# Nanobody substitutions against a Streptomyces DUF4280 protein

An isoleucine on a short helix lies at the centre of this site, with a proline-bearing loop on one side and a glycine-bearing loop on the other. The target is a DUF4280 domain-containing protein from Streptomyces, possibly just one domain of it, and the binder is a 124-residue nanobody. Every structure and outcome here is a computed prediction, untested by experiment.

Target sequence: MVLLVTATAMIKCSMGTTPGVLSVPPGPVLCEGKPVATVQAVVPQLNISPFGMCRSPNNPVVIQATALANGVLTPMPCVPVTPAPWVPGSPTVLVAGLPALTKSSKCLCTWGGNIEISSPGQQSTQVAG

Starting nanobody: QVQLVESGGGLVQAGDSLRLACAASGITLSDYWVGWFRQAPGKEREYIARISEGGDSTYYADSVKGRYTISRDNAKNTAYLQMNSLKPEDTANYYCAAEELDDDYDSGYIKFYWGQGTQVTVSS

In silico complex, binder last:
Amino acid sequence: MVLLVTATAMIKCSMGTTPGVLSVPPGPVLCEGKPVATVQAVVPQLNISPFGMCRSPNNPVVIQATALANGVLTPMPCVPVTPAPWVPGSPTVLVAGLPALTKSSKCLCTWGGNIEISSPGQQSTQVAG
Amino acid sequence: QVQLVESGGGLVQAGDSLRLACAASGITLSDYWVGWFRQAPGKEREYIARISEGGDSTYYADSVKGRYTISRDNAKNTAYLQMNSLKPEDTANYYCAAEELDDDYDSGYIKFYWGQGTQVTVSS
Repeated sequence: MVLLVTATAMIKCSMGTTPGVLSVPPGPVLCEGKPVATVQAVVPQLNISPFGMCRSPNNPVVIQATALANGVLTPMPCVPVTPAPWVPGSPTVLVAGLPALTKSSKCLCTWGGNIEISSPGQQSTQVAG
Repeated sequence: QVQLVESGGGLVQAGDSLRLACAASGITLSDYWVGWFRQAPGKEREYIARISEGGDSTYYADSVKGRYTISRDNAKNTAYLQMNSLKPEDTANYYCAAEELDDDYDSGYIKFYWGQGTQVTVSS
């Protein structure tokens, strides 16, 4: 059993310097007065805020800046690229036909960062995950 | 001793194609991402293309996207840059680099092995 994830959840990226926030647009399913997220909450700027600076050398702007700095790793502002849904979603809870997001769900940034949920935004609802 | 040697540059006309090669010795190139950079006179070095160790991920700058294709042949320890539909603004010295990426970049430093460059000149 894992916690269900809502708007205002805190998220972190393994290559980022600061935590981000999960935003969820208004929807029909609420928990503690906040919209419940689904596995499709992967849109940069809409759902996933930047994680400060990115340290990943797989990120083109990072490796370019690092090359110009003679190999000194040079972090650059995070611009997440998240083409795939969060995995896994809840096997039992759907929101608008999509699996609900759980605290155990992970999302991969194209630049090699693993995005995780550090705080799910609510504490009252657990689901199978 | 690590050495990257670019080849295939030259003088061509607008609309022509060229294929650059980056041959490596002293390293096993399949352990490295390979990048292509270019630098026109009086300009900053531009990162134009990049390919992963196995060749399954690529990146292109907007200035060359759709016209350039990066590839690699790990059996020959060589990377390539196919440049099509060349324009006068593509005139530059072209460099390849092998990028030493490992699982632990906490050192704050990434080792690059640079080639010497090969000149591409595109006349109108």

Numbering runs sequentially along each chain, without an antibody numbering scheme. Each variant is compared with the parent sequence, the best design so far, and replaces it only if it fares better.

## F112Y

Problem: The binder's F112, in CDR3, packs against the target's I63, T66, A67 and G71. With F112Y, would the binder hold on more firmly?

Solution: No, far less firmly, the prediction says, and no reliable pose emerges. The added hydroxyl may lack room or a partner on this largely nonpolar patch.

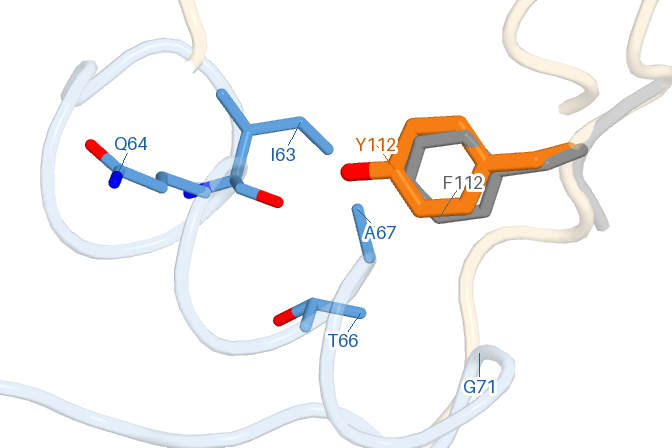
F112Y laid onto the parent's pose, with the old side chain gray, the new one orange and target I63, Q64, T66, A67 and G71 blue. These views use one predicted model apiece and draw its polar contacts as dashes; only those that persist from model to model count as bonds in the text.

## W33Y

Problem: W33, in the binder's CDR1, only grazes the target's N58. If W33Y is introduced, does binding go down?

Solution: No, predicted binding goes up, and W33Y enters the parent sequence. Y33 still only grazes N58, but three hydrogen bonds appear elsewhere: binder Y47's backbone to target Q64, binder R50 to target N58, and binder Y109 to target N70's backbone. Binder R50 loses its bond to target P57's backbone, and binder I110 leaves target I63. The smaller ring may help indirectly by letting the interface resettle.

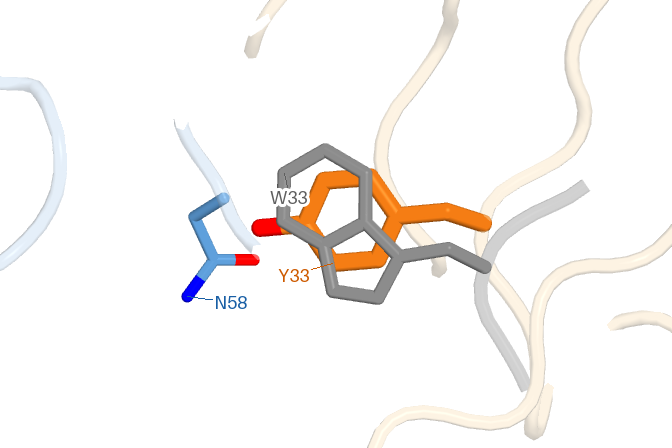
W33Y beside target N58.

## L101F

Problem: The binder's L101, in CDR3, lightly brushes the target's P57 and N58. Any binding penalty from L101F?

Solution: Yes, a large predicted penalty, with no dependable pose. Aromatic rings often stack well on proline, but in this parent the loop may be unable to accommodate one.

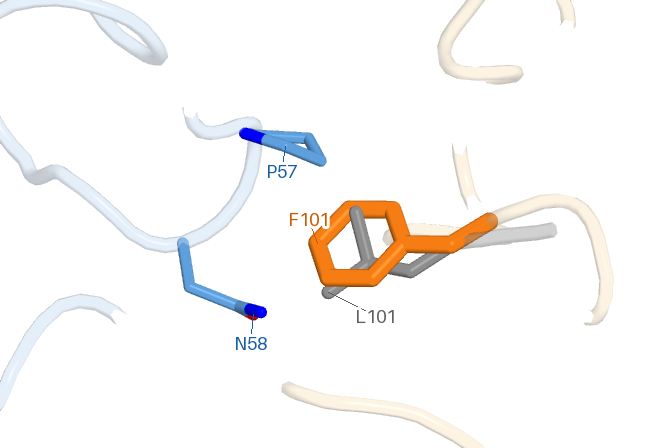
L101F laid onto the parent's pose near target P57 and N58.

## F112L

Problem: Binder F112 covers target I63, T66, A67 and G71. Does the F112L variant bind more tightly than the parent sequence?

Solution: No; modelled binding is much weaker, and the pose is uncertain. Leucine is nonpolar too, so the patch probably also needs phenylalanine's size and flat shape.

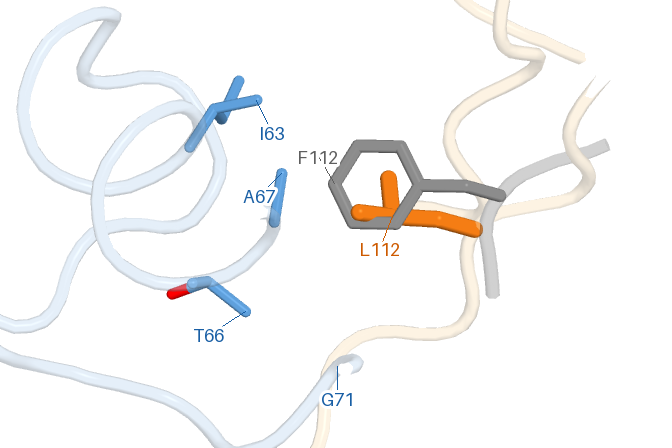
F112L with target I63, T66, A67 and G71.

## Y59L

Problem: The binder's Y59, in CDR2, rests on the target's P60. What is the effect of Y59L on binding?

Solution: Negative, as predicted. L59 leaves P60 and only skims target N58 and W111. Binder Y47 loses its backbone hydrogen bond to target Q64, while binder R50 regains one to target P57's backbone. Leucine likely covers the proline less well than tyrosine's broad ring.

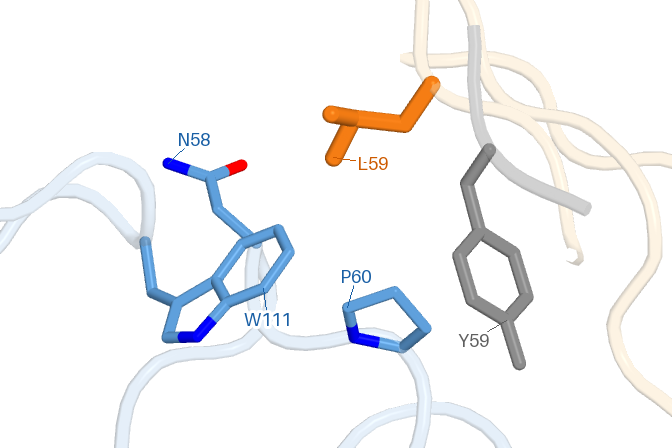
Y59L with target N58, P60 and W111.

## Y105W

Problem: In the current parent, the binder's CDR3 residue Y105 has no consistent contact with the target. Does binding survive Y105W intact?

Solution: No, it is predicted to weaken sharply. W105 does pack on target M15 and P57, and binder R50 bonds to P57's backbone. However, R50 leaves target I63, and binder Y109 loses its hydrogen bond to target N70. The bulky ring may win its contacts by disturbing more useful ones.

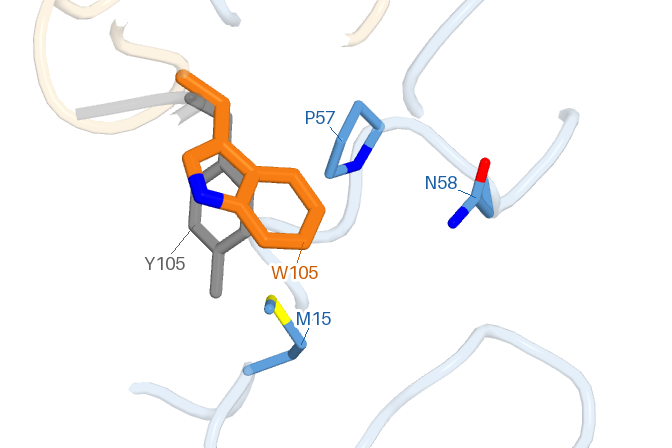
Y105W with target M15, P57 and N58.

## R50F

Problem: The binder's R50, in CDR2, hydrogen-bonds to target N58 and lies against I63. Would R50F give a firmer hold?

Solution: No, the computed hold is far less firm. F50 packs on target P60 and I63 but cannot make the bond to N58. Arginine probably suits this spot because it combines a nonpolar stem with a hydrogen-bonding tip.

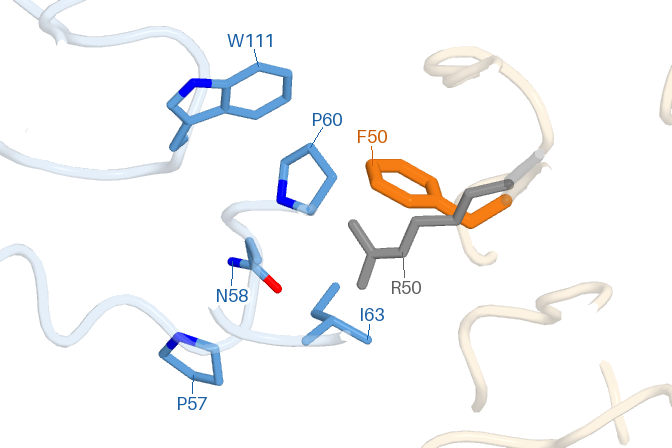
R50F with target P57, N58, P60, I63 and W111.

## L101Y

Problem: Binder L101 sits just within reach of target P57 and N58. If it becomes tyrosine, does binding go down?

Solution: Yes, predicted binding drops steeply, leaving no trustworthy pose. Phenylalanine fares similarly in this parent, which suggests that the difficulty is fitting the ring rather than the hydroxyl.

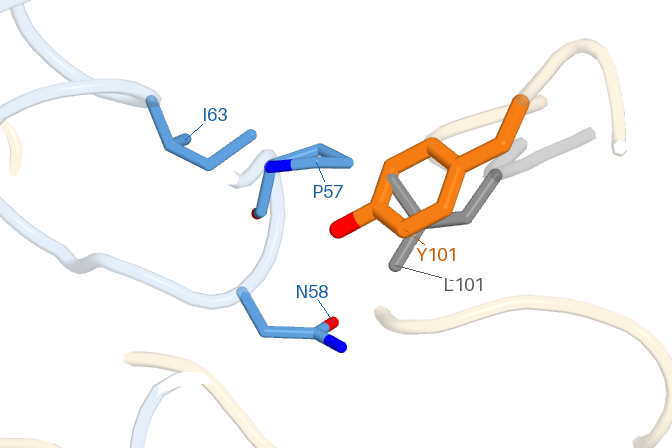
L101Y with target P57, N58 and I63.

## F112Q

Problem: Binder F112 lies across target I63, T66, A67 and G71. Any penalty from F112Q?

Solution: Yes, a heavy one in the model, which finds no convincing pose. A flexible, polar amide is probably a poor cover for this patch. With tyrosine and leucine also falling short, both shape and nonpolar character seem to matter.

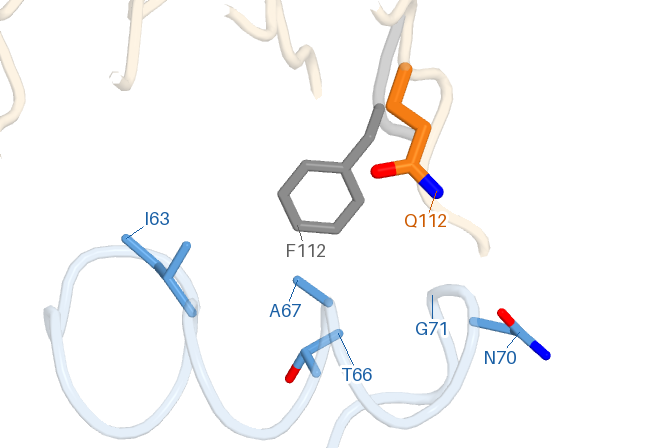
F112Q laid onto the parent's pose by target I63, T66, A67, N70 and G71.

## Y109W

Problem: The binder's Y109, in CDR3, hydrogen-bonds to target N70's backbone and packs on G71 and V72. Does the Y109W variant bind more tightly?

Solution: No, predicted binding is essentially unchanged, so Y109 stays. W109 keeps the packing but loses the hydrogen bond, while binder I110 regains contact with target I63. These changes may cancel out, or the ring's packing may matter more than the bond.

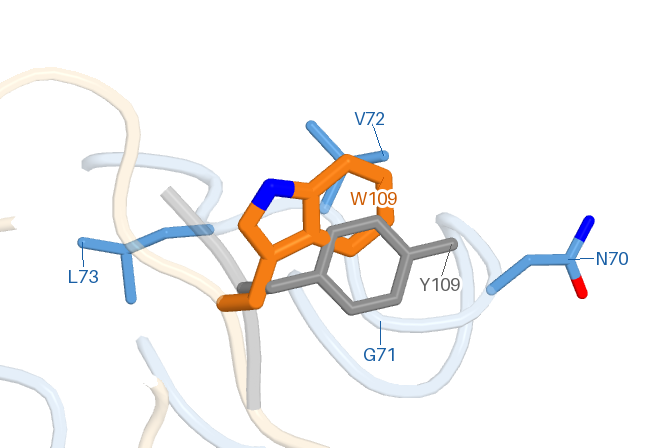
Y109W with target N70, G71, V72 and L73.

## S107G

Problem: The binder's S107, in CDR3, makes no lasting contact with the target. What is the effect of S107G?

Solution: Positive, according to the prediction, and the parent sequence becomes W33Y/S107G. G107 only brushes target L73, too little to explain the gain. Glycine allows backbone angles that serine disfavors, which may let CDR3 settle more comfortably.

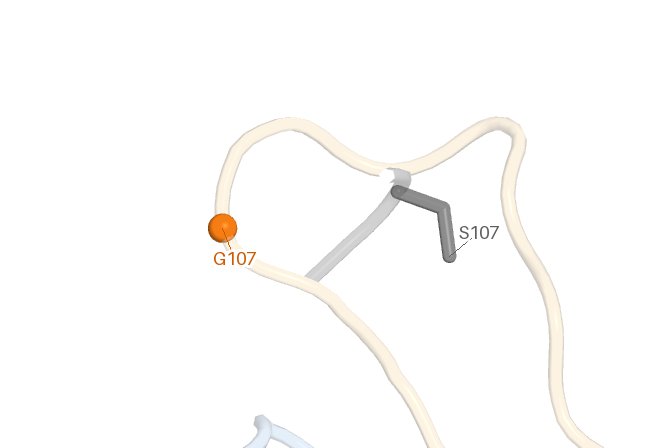
S107G, with the old binder laid onto the new pose and no target residue close enough to draw.

## E99G

Problem: The binder's E99, in CDR3, makes only glancing contact with target I63. Does binding survive E99G intact?

Solution: No, it weakens greatly in the model, and no reliable pose remains. So light a contact does not account for this. Glutamate may support the binder's own loop structure, or glycine here may loosen it too much.

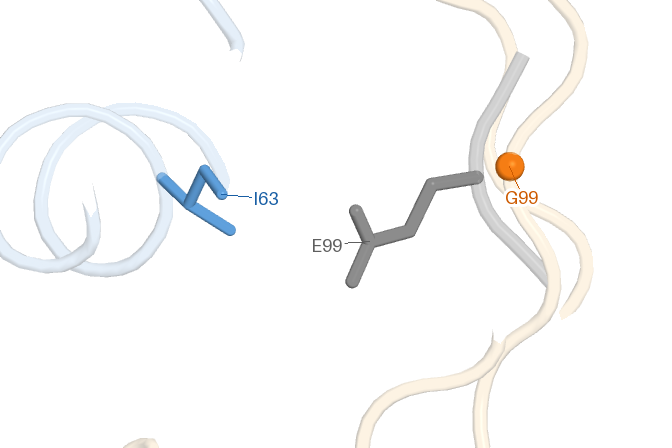
E99G laid onto the parent's pose near target I63.

## I110E

Problem: The binder's I110, in CDR3, packs on target P57, T66 and L73, and shares a backbone-to-backbone hydrogen bond with G71. Would I110E hold the target more firmly?

Solution: No, far less firmly by prediction, with the pose left in doubt. Burying a negative charge among these mostly nonpolar side chains is likely to be costly.

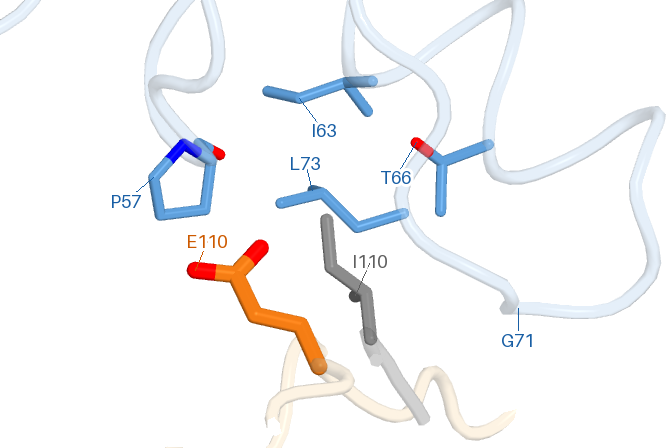
I110E laid onto the parent's pose among target P57, I63, T66, G71 and L73.

## Y59H

Problem: Binder Y59 now packs on both P60 and W111 of the target. With Y59H, does binding go down?

Solution: Yes, computed binding falls a long way. H59 keeps both contacts, though binder I110 loses its packing on target L73. The contacts hardly explain so large a drop, but histidine, like leucine, may offer too little surface to replace tyrosine.

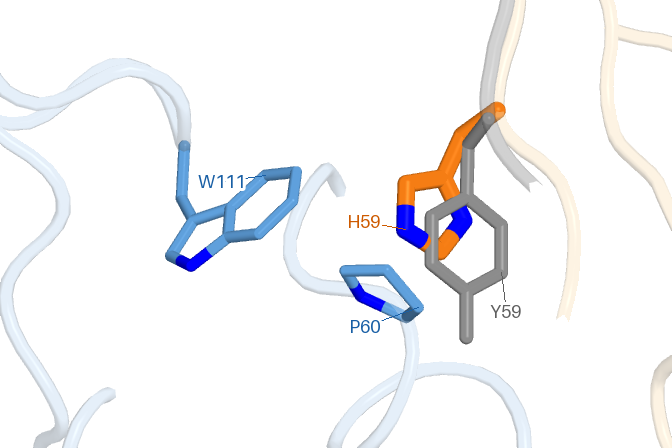
Y59H with target P60 and W111.

## L101F

Problem: In the W33Y/S107G parent, binder L101 packs against target P57. Any penalty from L101F in this setting?

Solution: None; the model gives a bonus, and L101F joins the parent sequence. F101 also packs on P57, plausibly covering it with a broader face. Only S107G separates this variant from the earlier L101F, so the glycine may let CDR3 accommodate the ring. A substitution's value can depend on the rest of its loop.

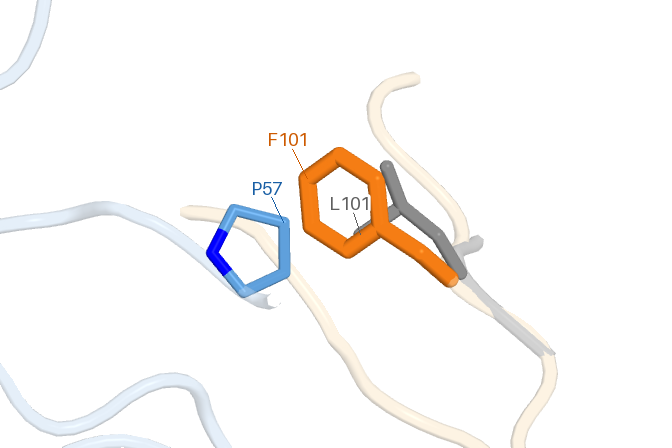
L101F with target P57.

## G108L

Problem: The binder's G108, in CDR3, forms a backbone-to-backbone hydrogen bond with target L73. Does the G108L variant bind more tightly?

Solution: No; binding is expected to be much weaker. The bond persists, and binder R50 even gains one to target P57's backbone, so the contacts do not explain the loss. A side chain here may strain a loop shape that glycine adopts easily.

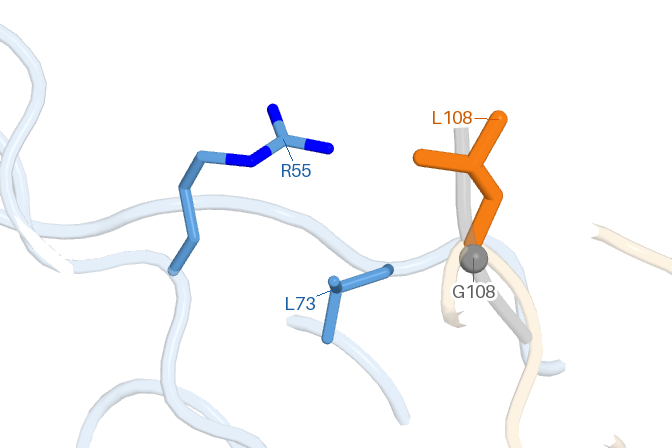
G108L with target R55 and L73.

## F101Y

Problem: Binder F101 rests against target P57. What is the effect of F101Y?

Solution: Neutral, in the prediction, so F101 stays. Y101 packs on P57 as well, and its hydroxyl adds no evident bond. Tyrosine's much poorer showing before S107G again suggests that the glycine makes a ring acceptable here.

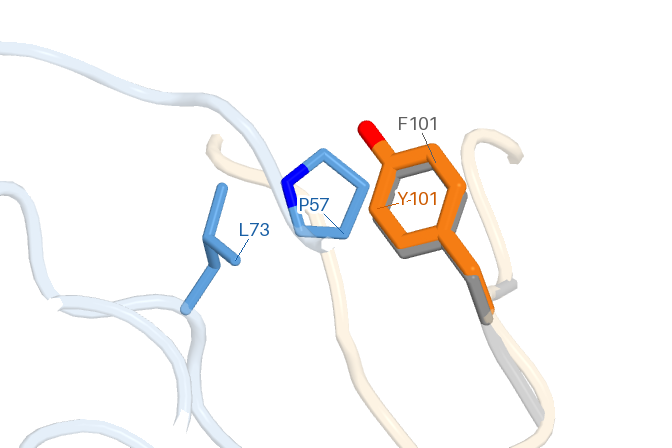
F101Y with target P57 and L73.

## The final design

The best design overall is W33Y/L101F/S107G. It is predicted to bind far better than the starting nanobody, and its interface is modelled with confidence.

Final sequence: QVQLVESGGGLVQAGDSLRLACAASGITLSDYYVGWFRQAPGKEREYIARISEGGDSTYYADSVKGRYTISRDNAKNTAYLQMNSLKPEDTANYYCAAEEFDDDYDGGYIKFYWGQGTQVTVSS

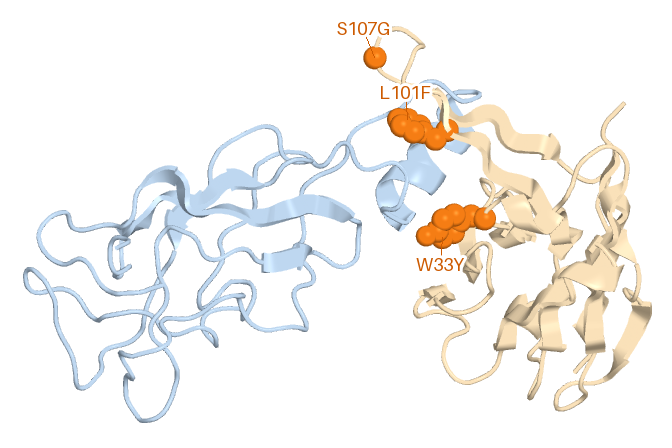
The whole final complex, with the target pale blue, the binder pale orange and the side chains that differ from the start as orange spheres.

## What this target wants from a binder

On the target's helix, the predictions favor nonpolar cover. Binder F112 lies over I63, T66 and A67, and none of its three replacements is tolerated. The binder's framework adds F37 and W114 on A67, Y47 on P60, I63 and Q64, and E44 on L68, though these positions are not varied here.

Around the target's prolines, the predictions favor tyrosine at binder position 59 for P60, and phenylalanine or tyrosine at 101 for P57, provided 107 is glycine. Between them, binder R50 supplies a hydrogen bond to target N58. At binder position 33, tyrosine is preferred to tryptophan.

Along the target's N70 to L73 loop, they favor a large aromatic at binder position 109 and the nonpolar I110, with binder G108 and I110 pairing their backbones with target L73 and G71. In the final model, binder G107 adds a backbone hydrogen bond to target R55.

The predictions argue against a negative charge at binder position 110, a bulky side chain at 108, tryptophan at 105, glycine at 99, smaller residues at 59, and giving up R50's polar tip. They favor a well-seated CDR3 over simply adding contacts.